Researcher: The target is a CxxC motif-containing protein from Clostridia, possibly just one domain of it: MIEKKTIICIGCPKGCSIKISHDGGSIQDISGYTCKKGLEYAQNELISPKRILTSTIKIKNGDPPLLPVKTKDAISKGKIFDCMKEICKIELQAPVALGTIVKSNIGGTGVDLVATNNISVKYAQLV

The starting design is a 65-residue minibinder: SVDDEAIELVFEAAEEGDEQGIDDEEEIEEYAKKVVNEVREKFGGKLSAEMLAYLYEKLVIMLNQ

This is the structural model for those sequences.
């Protein structure tokens, strides 16, 4: 079903009124913009795909030695590689608790990376 | 370090795979296996099996986006 939406561009001080025709996130037509910034704004606002990023990070002395993590909210698909670069550089020490913020503002997205499980110390010390 | 060099190569391969439009699950797995095998051979057994599995999983994650 074709839906029509009008948005006000905030990408330039003129505030162009942009008309968008779309079908479930597939853009059919965009009009009313006066500059490239307005076009890009409309495309990003309506069809910029977002995903929850799930991955793992290395855990020293962990059992298992990998901590499952996710972004707390969906992030822009275009930020996934930047987030993954940061994730690959992270190493934490066991134990780690579920819900721990592993990295705030991952990849500059404004979204936190959080632990999705508990990780215990590998071969816990005899005490 | 060898691990850091391997990670950089995998990111370069992920960018290349994204540019090629590799987005089918089967194509992604085949591409990721190819890349990880090439990385393993490049470093002549200096990369642990754990590191190779880590690299494979990261590459699959990046291509599935």

How does it sit?

Modeller: Its first and third helices face the target. From helix 1, Ile7, Phe11, Ala14 and Glu15 rest on a target helix bearing Phe81, Met84, Lys85 and Cys88. From helix 3, Tyr54, Lys58, Ile61 and Met62 span that helix and the neighbouring strand, where the binder's Lys58 hydrogen-bonds to the target's Ser55 and Thr56. All structures and binding changes here are computed, and none is confirmed by measurement.

Researcher: I'm worried the binder mutation Phe11→Asn might wreck binding. Should I be?

Modeller: Yes, binding is predicted to worsen sharply. Phe11 lies against the target's Met84, Lys85 and Cys88, and with asparagine no reliable pose emerges. A small polar amide is probably a poor cover for this largely nonpolar patch.

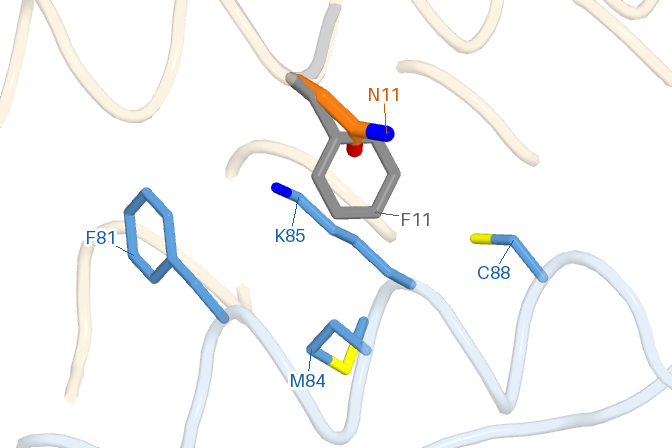
Phe11→Asn laid onto the earlier pose, with the old side chain gray, the new one orange and the target's Phe81, Met84, Lys85 and Cys88 blue. Dashes in these pictures mark polar contacts in a single prediction; only those that persist from model to model count as bonds in the text.

Researcher: Does the Tyr54→Leu design bind less well than the template, our best design so far?

Modeller: Yes, less well, by the prediction. Tyrosine reaches the target's Lys58, Leu66 and Cys88, whereas leucine only grazes Cys88. The binder's Glu50 picks up contact with the target's Lys58, but that apparently cannot replace the ring's broad surface.

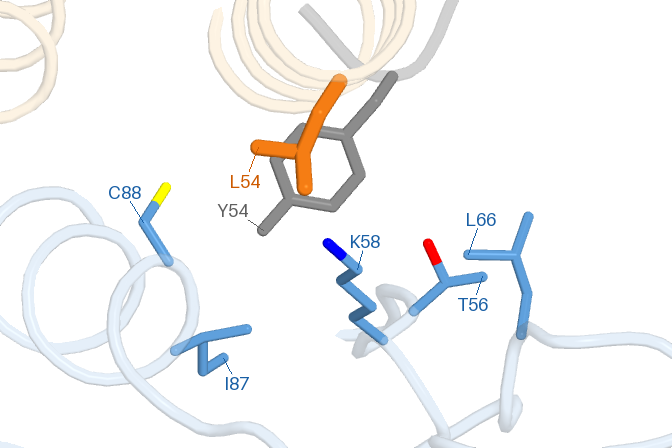
Tyr54→Leu with the target's Thr56, Lys58, Leu66, Ile87 and Cys88.

Researcher: Does Phe11→Trp outperform the template?

Modeller: No, it is predicted to underperform badly, and its placement on the target is uncertain. Tryptophan keeps the aromatic character, but its double ring may be too bulky for the space beside the target's Met84, Lys85 and Cys88.

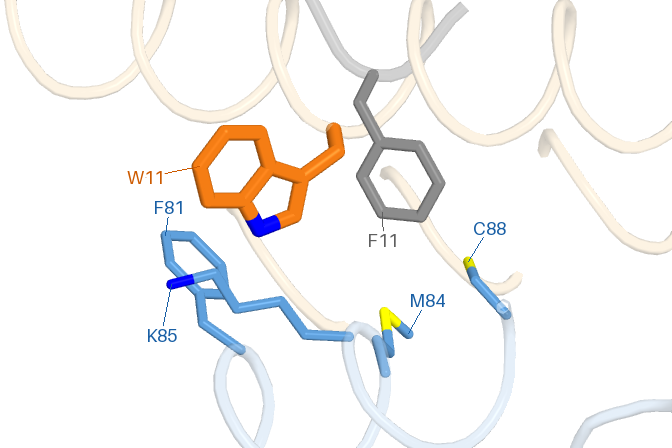
Phe11→Trp with the target's Phe81, Met84, Lys85 and Cys88.

Researcher: Do Glu50→Gln and Lys58→Gln together strengthen binding?

Modeller: Yes, predicted binding strengthens, and this becomes the template. Position 50 goes from brushing the target's Pro65 to no lasting contact. Gln58 keeps the hydrogen bond to Ser55 and the packing on Met84 and Cys88, but gives up the bonds to Thr56. Elsewhere the binder's Ile61 leaves Ser55, while Ile7 reaches the target's Lys89 and Glu8 forms salt bridges with Lys85 and Lys89. A neutral amide may suit this lysine-rich surface better than a positive charge, though neither mutation can be credited alone.

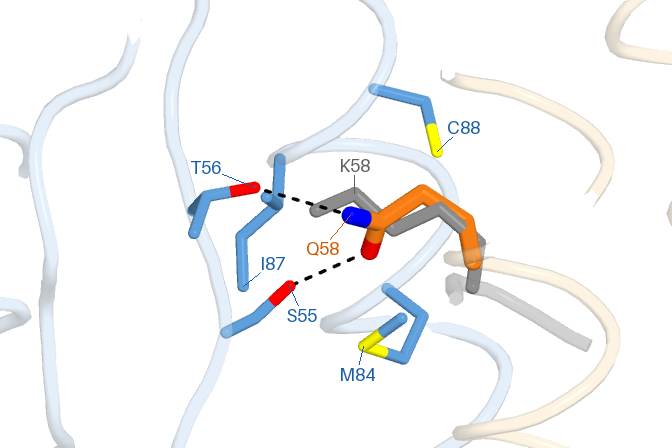
Lys58→Gln with the target's Ser55, Thr56, Met84, Ile87 and Cys88.

Researcher: How would you describe the impact of Tyr54→Phe?

Modeller: Strongly negative, most likely. In the new template, Tyr54 hydrogen-bonds to the backbone of the target's Thr56 as well as packing. Phenylalanine lacks the hydroxyl for that bond, and the prediction settles on no dependable pose. The hydroxyl may help fix the ring's position.

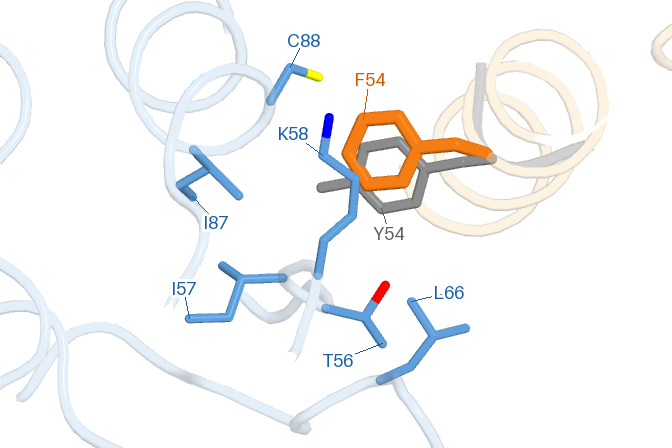
Tyr54→Phe with the target's Thr56, Ile57, Lys58, Leu66, Ile87 and Cys88.

Researcher: Should I worry that Phe11→Val might wreck binding?

Modeller: No, it is predicted to enhance binding greatly, so the template now takes Val11. Valine gives up the target's Met84 and Cys88, keeps Lys85 and gains Phe81. The binder's Asp4 now meets Lys89, and its Gln65 trades a backbone hydrogen bond to Lys77 for contact with Leu53. Given asparagine and tryptophan, I infer that this position suits a compact nonpolar side chain, perhaps because it lets the helices settle together.

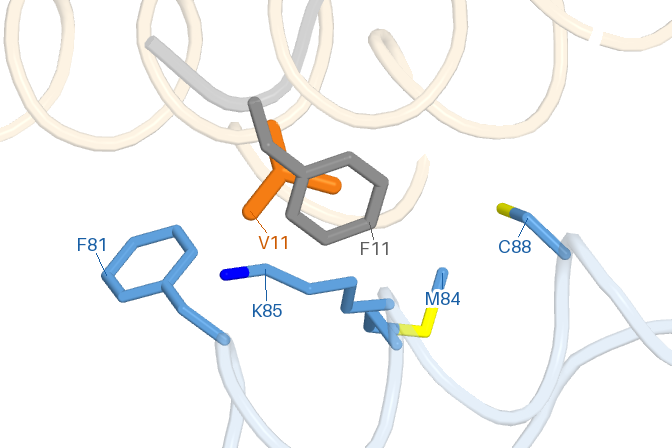
Phe11→Val with the target's Phe81, Met84, Lys85 and Cys88.

Researcher: Does the Tyr54→Trp design bind less well than the template?

Modeller: Yes, much less well in the model. Tryptophan still packs on the target's Lys58, Leu66 and Cys88, and hydrogen-bonds to Thr56, though no longer to its backbone. However, the binder's Asp4 and Ile7 lose Lys89, and Val11 loses Phe81. The larger ring may be nudging helix 1 out of place.

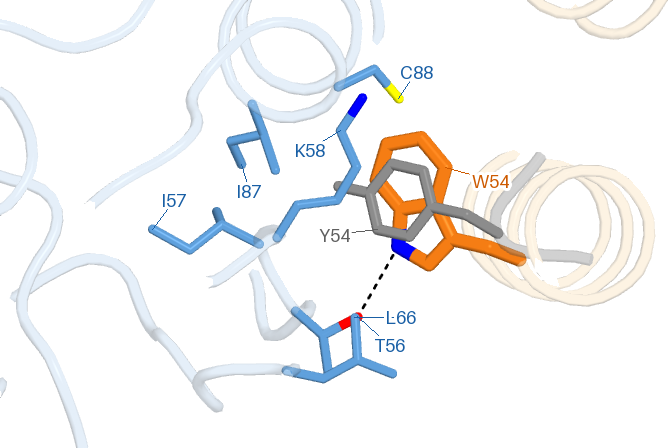
Tyr54→Trp with the target's Thr56, Ile57, Lys58, Leu66, Ile87 and Cys88.

Researcher: Does a design with Lys33→Arg and Tyr54→Phe outperform the template?

Modeller: No, it is predicted to underperform. Position 33, on helix 2, has no stable contact with the target either way. Phe54 keeps tyrosine's packing but loses the bond to the target's Thr56 backbone. The binder's Gln58 and Gln65 gain hydrogen bonds to the backbones of Thr56 and Thr54 respectively, apparently without making up the loss. I suspect the missing hydroxyl, but the mutations come as a pair.

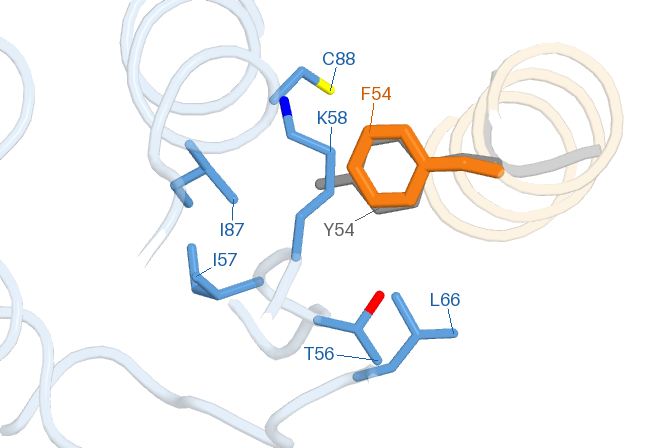
Tyr54→Phe with the target's Thr56, Ile57, Lys58, Leu66, Ile87 and Cys88.

Researcher: Does Glu57→Met strengthen binding?

Modeller: No, predicted binding stays about the same, so the template keeps Glu57. Glutamate has no persistent contact, while methionine lies against the target's Thr56 and Leu66, and the binder's Gln58 gains a bond to the Thr56 backbone. The contacts don't explain why this brings no benefit.

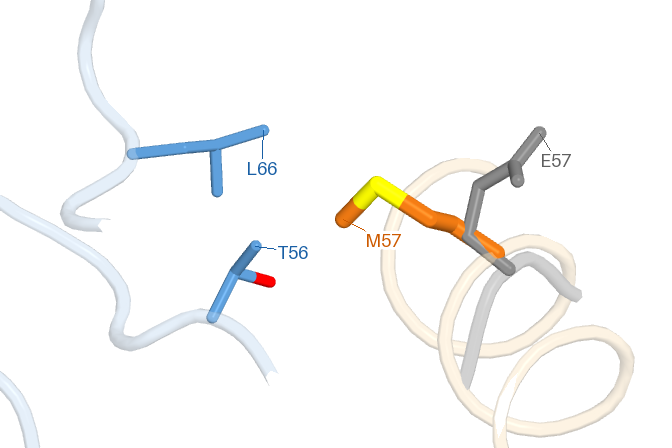
Glu57→Met with the target's Thr56 and Leu66.

Researcher: What impact would you expect from Glu15→Leu?

Modeller: Negligible, most likely, and the template stays. Both side chains rest on the target's Phe81. Leucine might seem the better partner for an aromatic ring, but the binder's Val11 loses Phe81 and its Gln65 loses Leu53, which may cancel any gain.

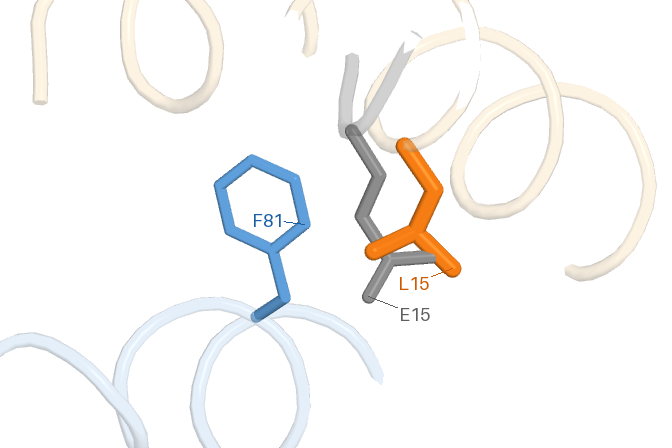
Glu15→Leu with the target's Phe81.

Researcher: I'm worried Asp4→Lys might wreck binding. Should I be?

Modeller: Yes, the prediction is much worse. Asp4 sits against the target's Lys89, and lysine fails to hold any contact. Although the aspartate forms no salt bridge there, reversing its charge probably introduces repulsion from this positive end of the target helix.

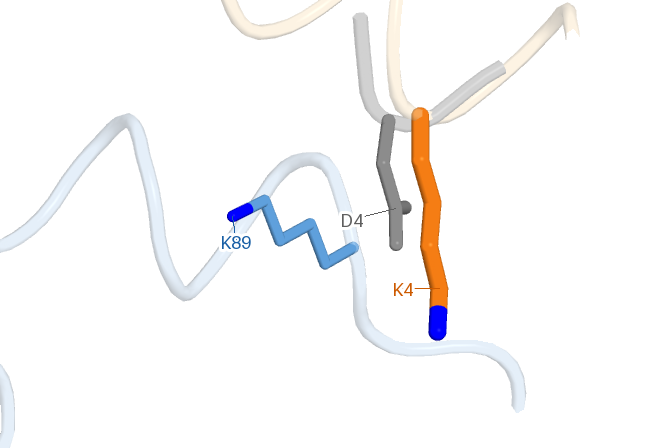
Asp4→Lys with the target's Lys89.

Researcher: Does the design with Tyr54→Lys and Gln65→Tyr bind less well than the template?

Modeller: Yes, it is expected to bind far less well. The pose shifts, and Lys54 meets only the target's Ile57, abandoning all of tyrosine's partners. Position 65, at the binder's tip, keeps Ile80 and gains Phe81, but loses Leu53 and a backbone bond to Arg51. The binder's Asp4 leaves Lys89 and its Glu8 leaves Lys85. New salt bridges, from Asp3 to the target's Lys58 and from Glu15 to Lys85, don't rescue it. Losing Tyr54 is a plausible cause, though either mutation could contribute.

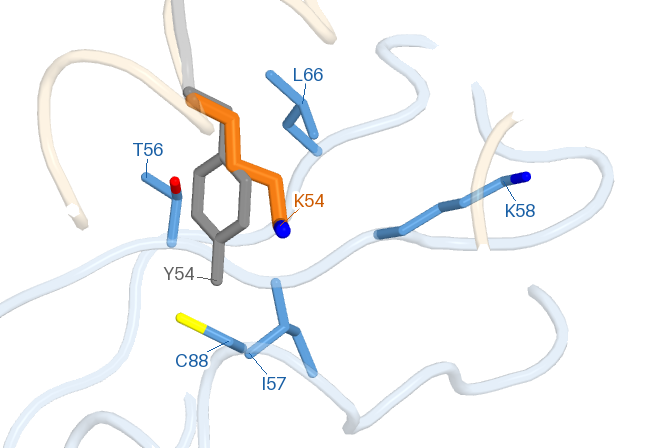
Tyr54→Lys, with the old binder laid onto the new pose, beside the target's Thr56, Ile57, Lys58, Leu66 and Cys88.

Researcher: Does Ile7→Val outperform the template?

Modeller: Yes, it outperforms in the prediction and becomes the template. Valine keeps isoleucine's contacts with the target's Cys88 and Lys89 and adds Lys85. The binder's Glu8 also packs against Lys89 now, although Gln65 loses Leu53. Trimming one carbon may let helix 1 lie more snugly.

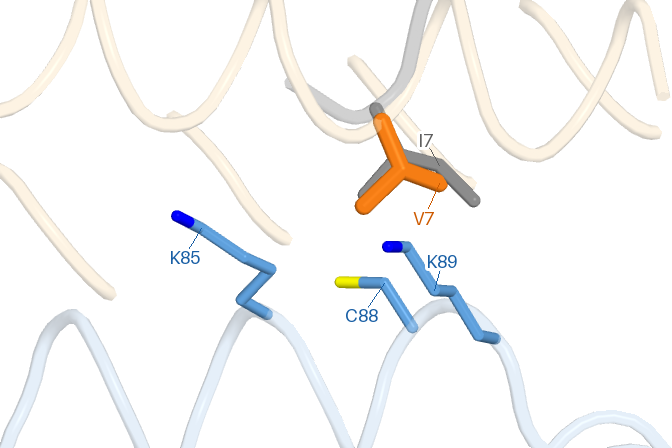
Ile7→Val with the target's Lys85, Cys88 and Lys89.

Researcher: On this template, does Tyr54→Phe strengthen binding?

Modeller: No, modelled binding gets weaker. The ring still meets the target's Lys58, Leu66 and Cys88, but the Thr56 backbone bond disappears and the binder's Val7 loses Lys85. Since only the hydroxyl is removed, this is the clearest sign that it matters beyond the ring's packing.

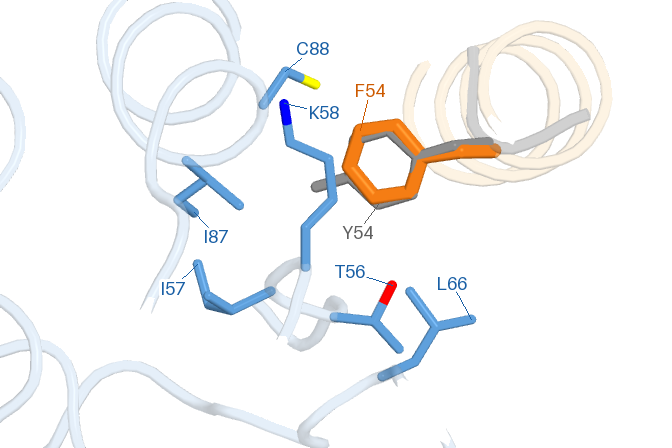
Tyr54→Phe with the target's Thr56, Ile57, Lys58, Leu66, Ile87 and Cys88.

Researcher: How would you describe the impact of Val10→Ala with Tyr54→Phe?

Modeller: Negative, most likely. Neither residue at position 10 engages the target consistently, and Phe54 again packs without the Thr56 bond. The binder's Val7 loses Lys85 and Ile61 loses Met84, while Gln65 regains Leu53. Phenylalanine alone already lowers predicted binding, so there is no need to blame alanine, but it offers no rescue.

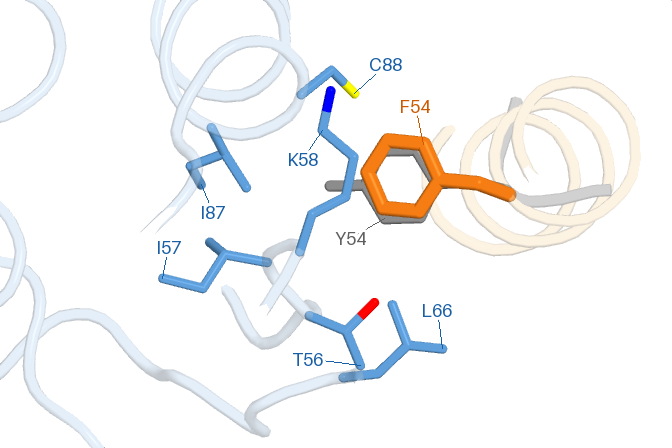
Tyr54→Phe with the target's Thr56, Ile57, Lys58, Leu66, Ile87 and Cys88.

Researcher: Should I be worried about Glu15→Lys?

Modeller: No, it seems to leave predicted binding alone, and the template keeps Glu15. Lysine still rests on the target's Phe81, despite bringing a like charge near Lys85. Glutamate, leucine and lysine fare alike, so the carbon portion of the side chain probably supplies what is needed.

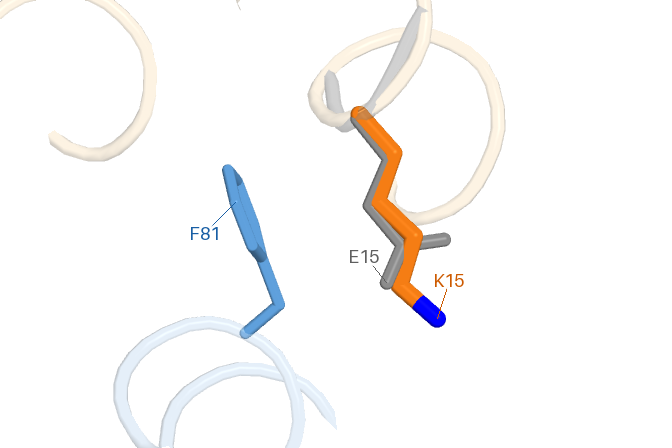
Glu15→Lys with the target's Phe81.

Researcher: Which design is best overall?

Modeller: The one carrying Ile7→Val, Phe11→Val, Glu50→Gln and Lys58→Gln. It has a confidently modelled interface and is predicted to bind far better than the start. Its sequence is: SVDDEAVELVVEAAEEGDEQGIDDEEEIEEYAKKVVNEVREKFGGKLSAQMLAYLYEQLVIMLNQ

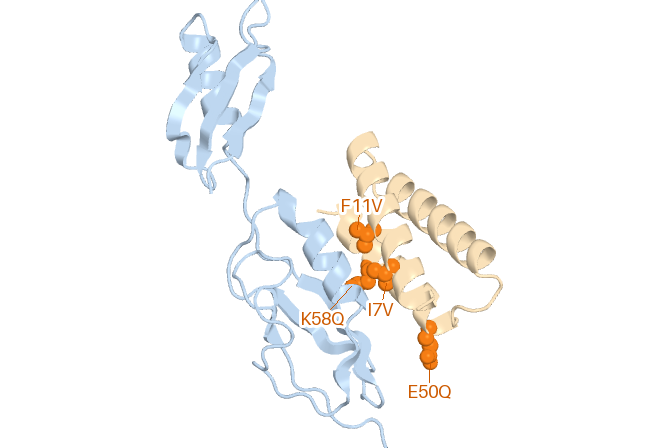
The final complex, with the target pale blue, the binder pale orange and side chains that differ from the start as orange spheres.

Researcher: So what does this target want from a binder?

Modeller: The predictions favor compact nonpolar side chains, here valines, at binder positions 7 and 11, against the target helix from Phe81 to Lys89. Acidic residues at 4 and 8 suit that helix's lysines, with Glu8 bridging Lys85 and Lys89. On helix 3 they favor tyrosine at 54, its ring against the target's Lys58, Leu66 and Cys88 and its hydroxyl bonded to the Thr56 backbone. Neutral Gln58, favored together with Gln50, bonds to Ser55, while the binder's Ile61 and Met62 cover Met84. Positions 15 and 57 tolerate the changes tried without gaining from them. The predictions argue against a bulky ring or a polar amide at 11, a positive charge at 4, and leucine, phenylalanine, tryptophan or probably lysine in place of Tyr54.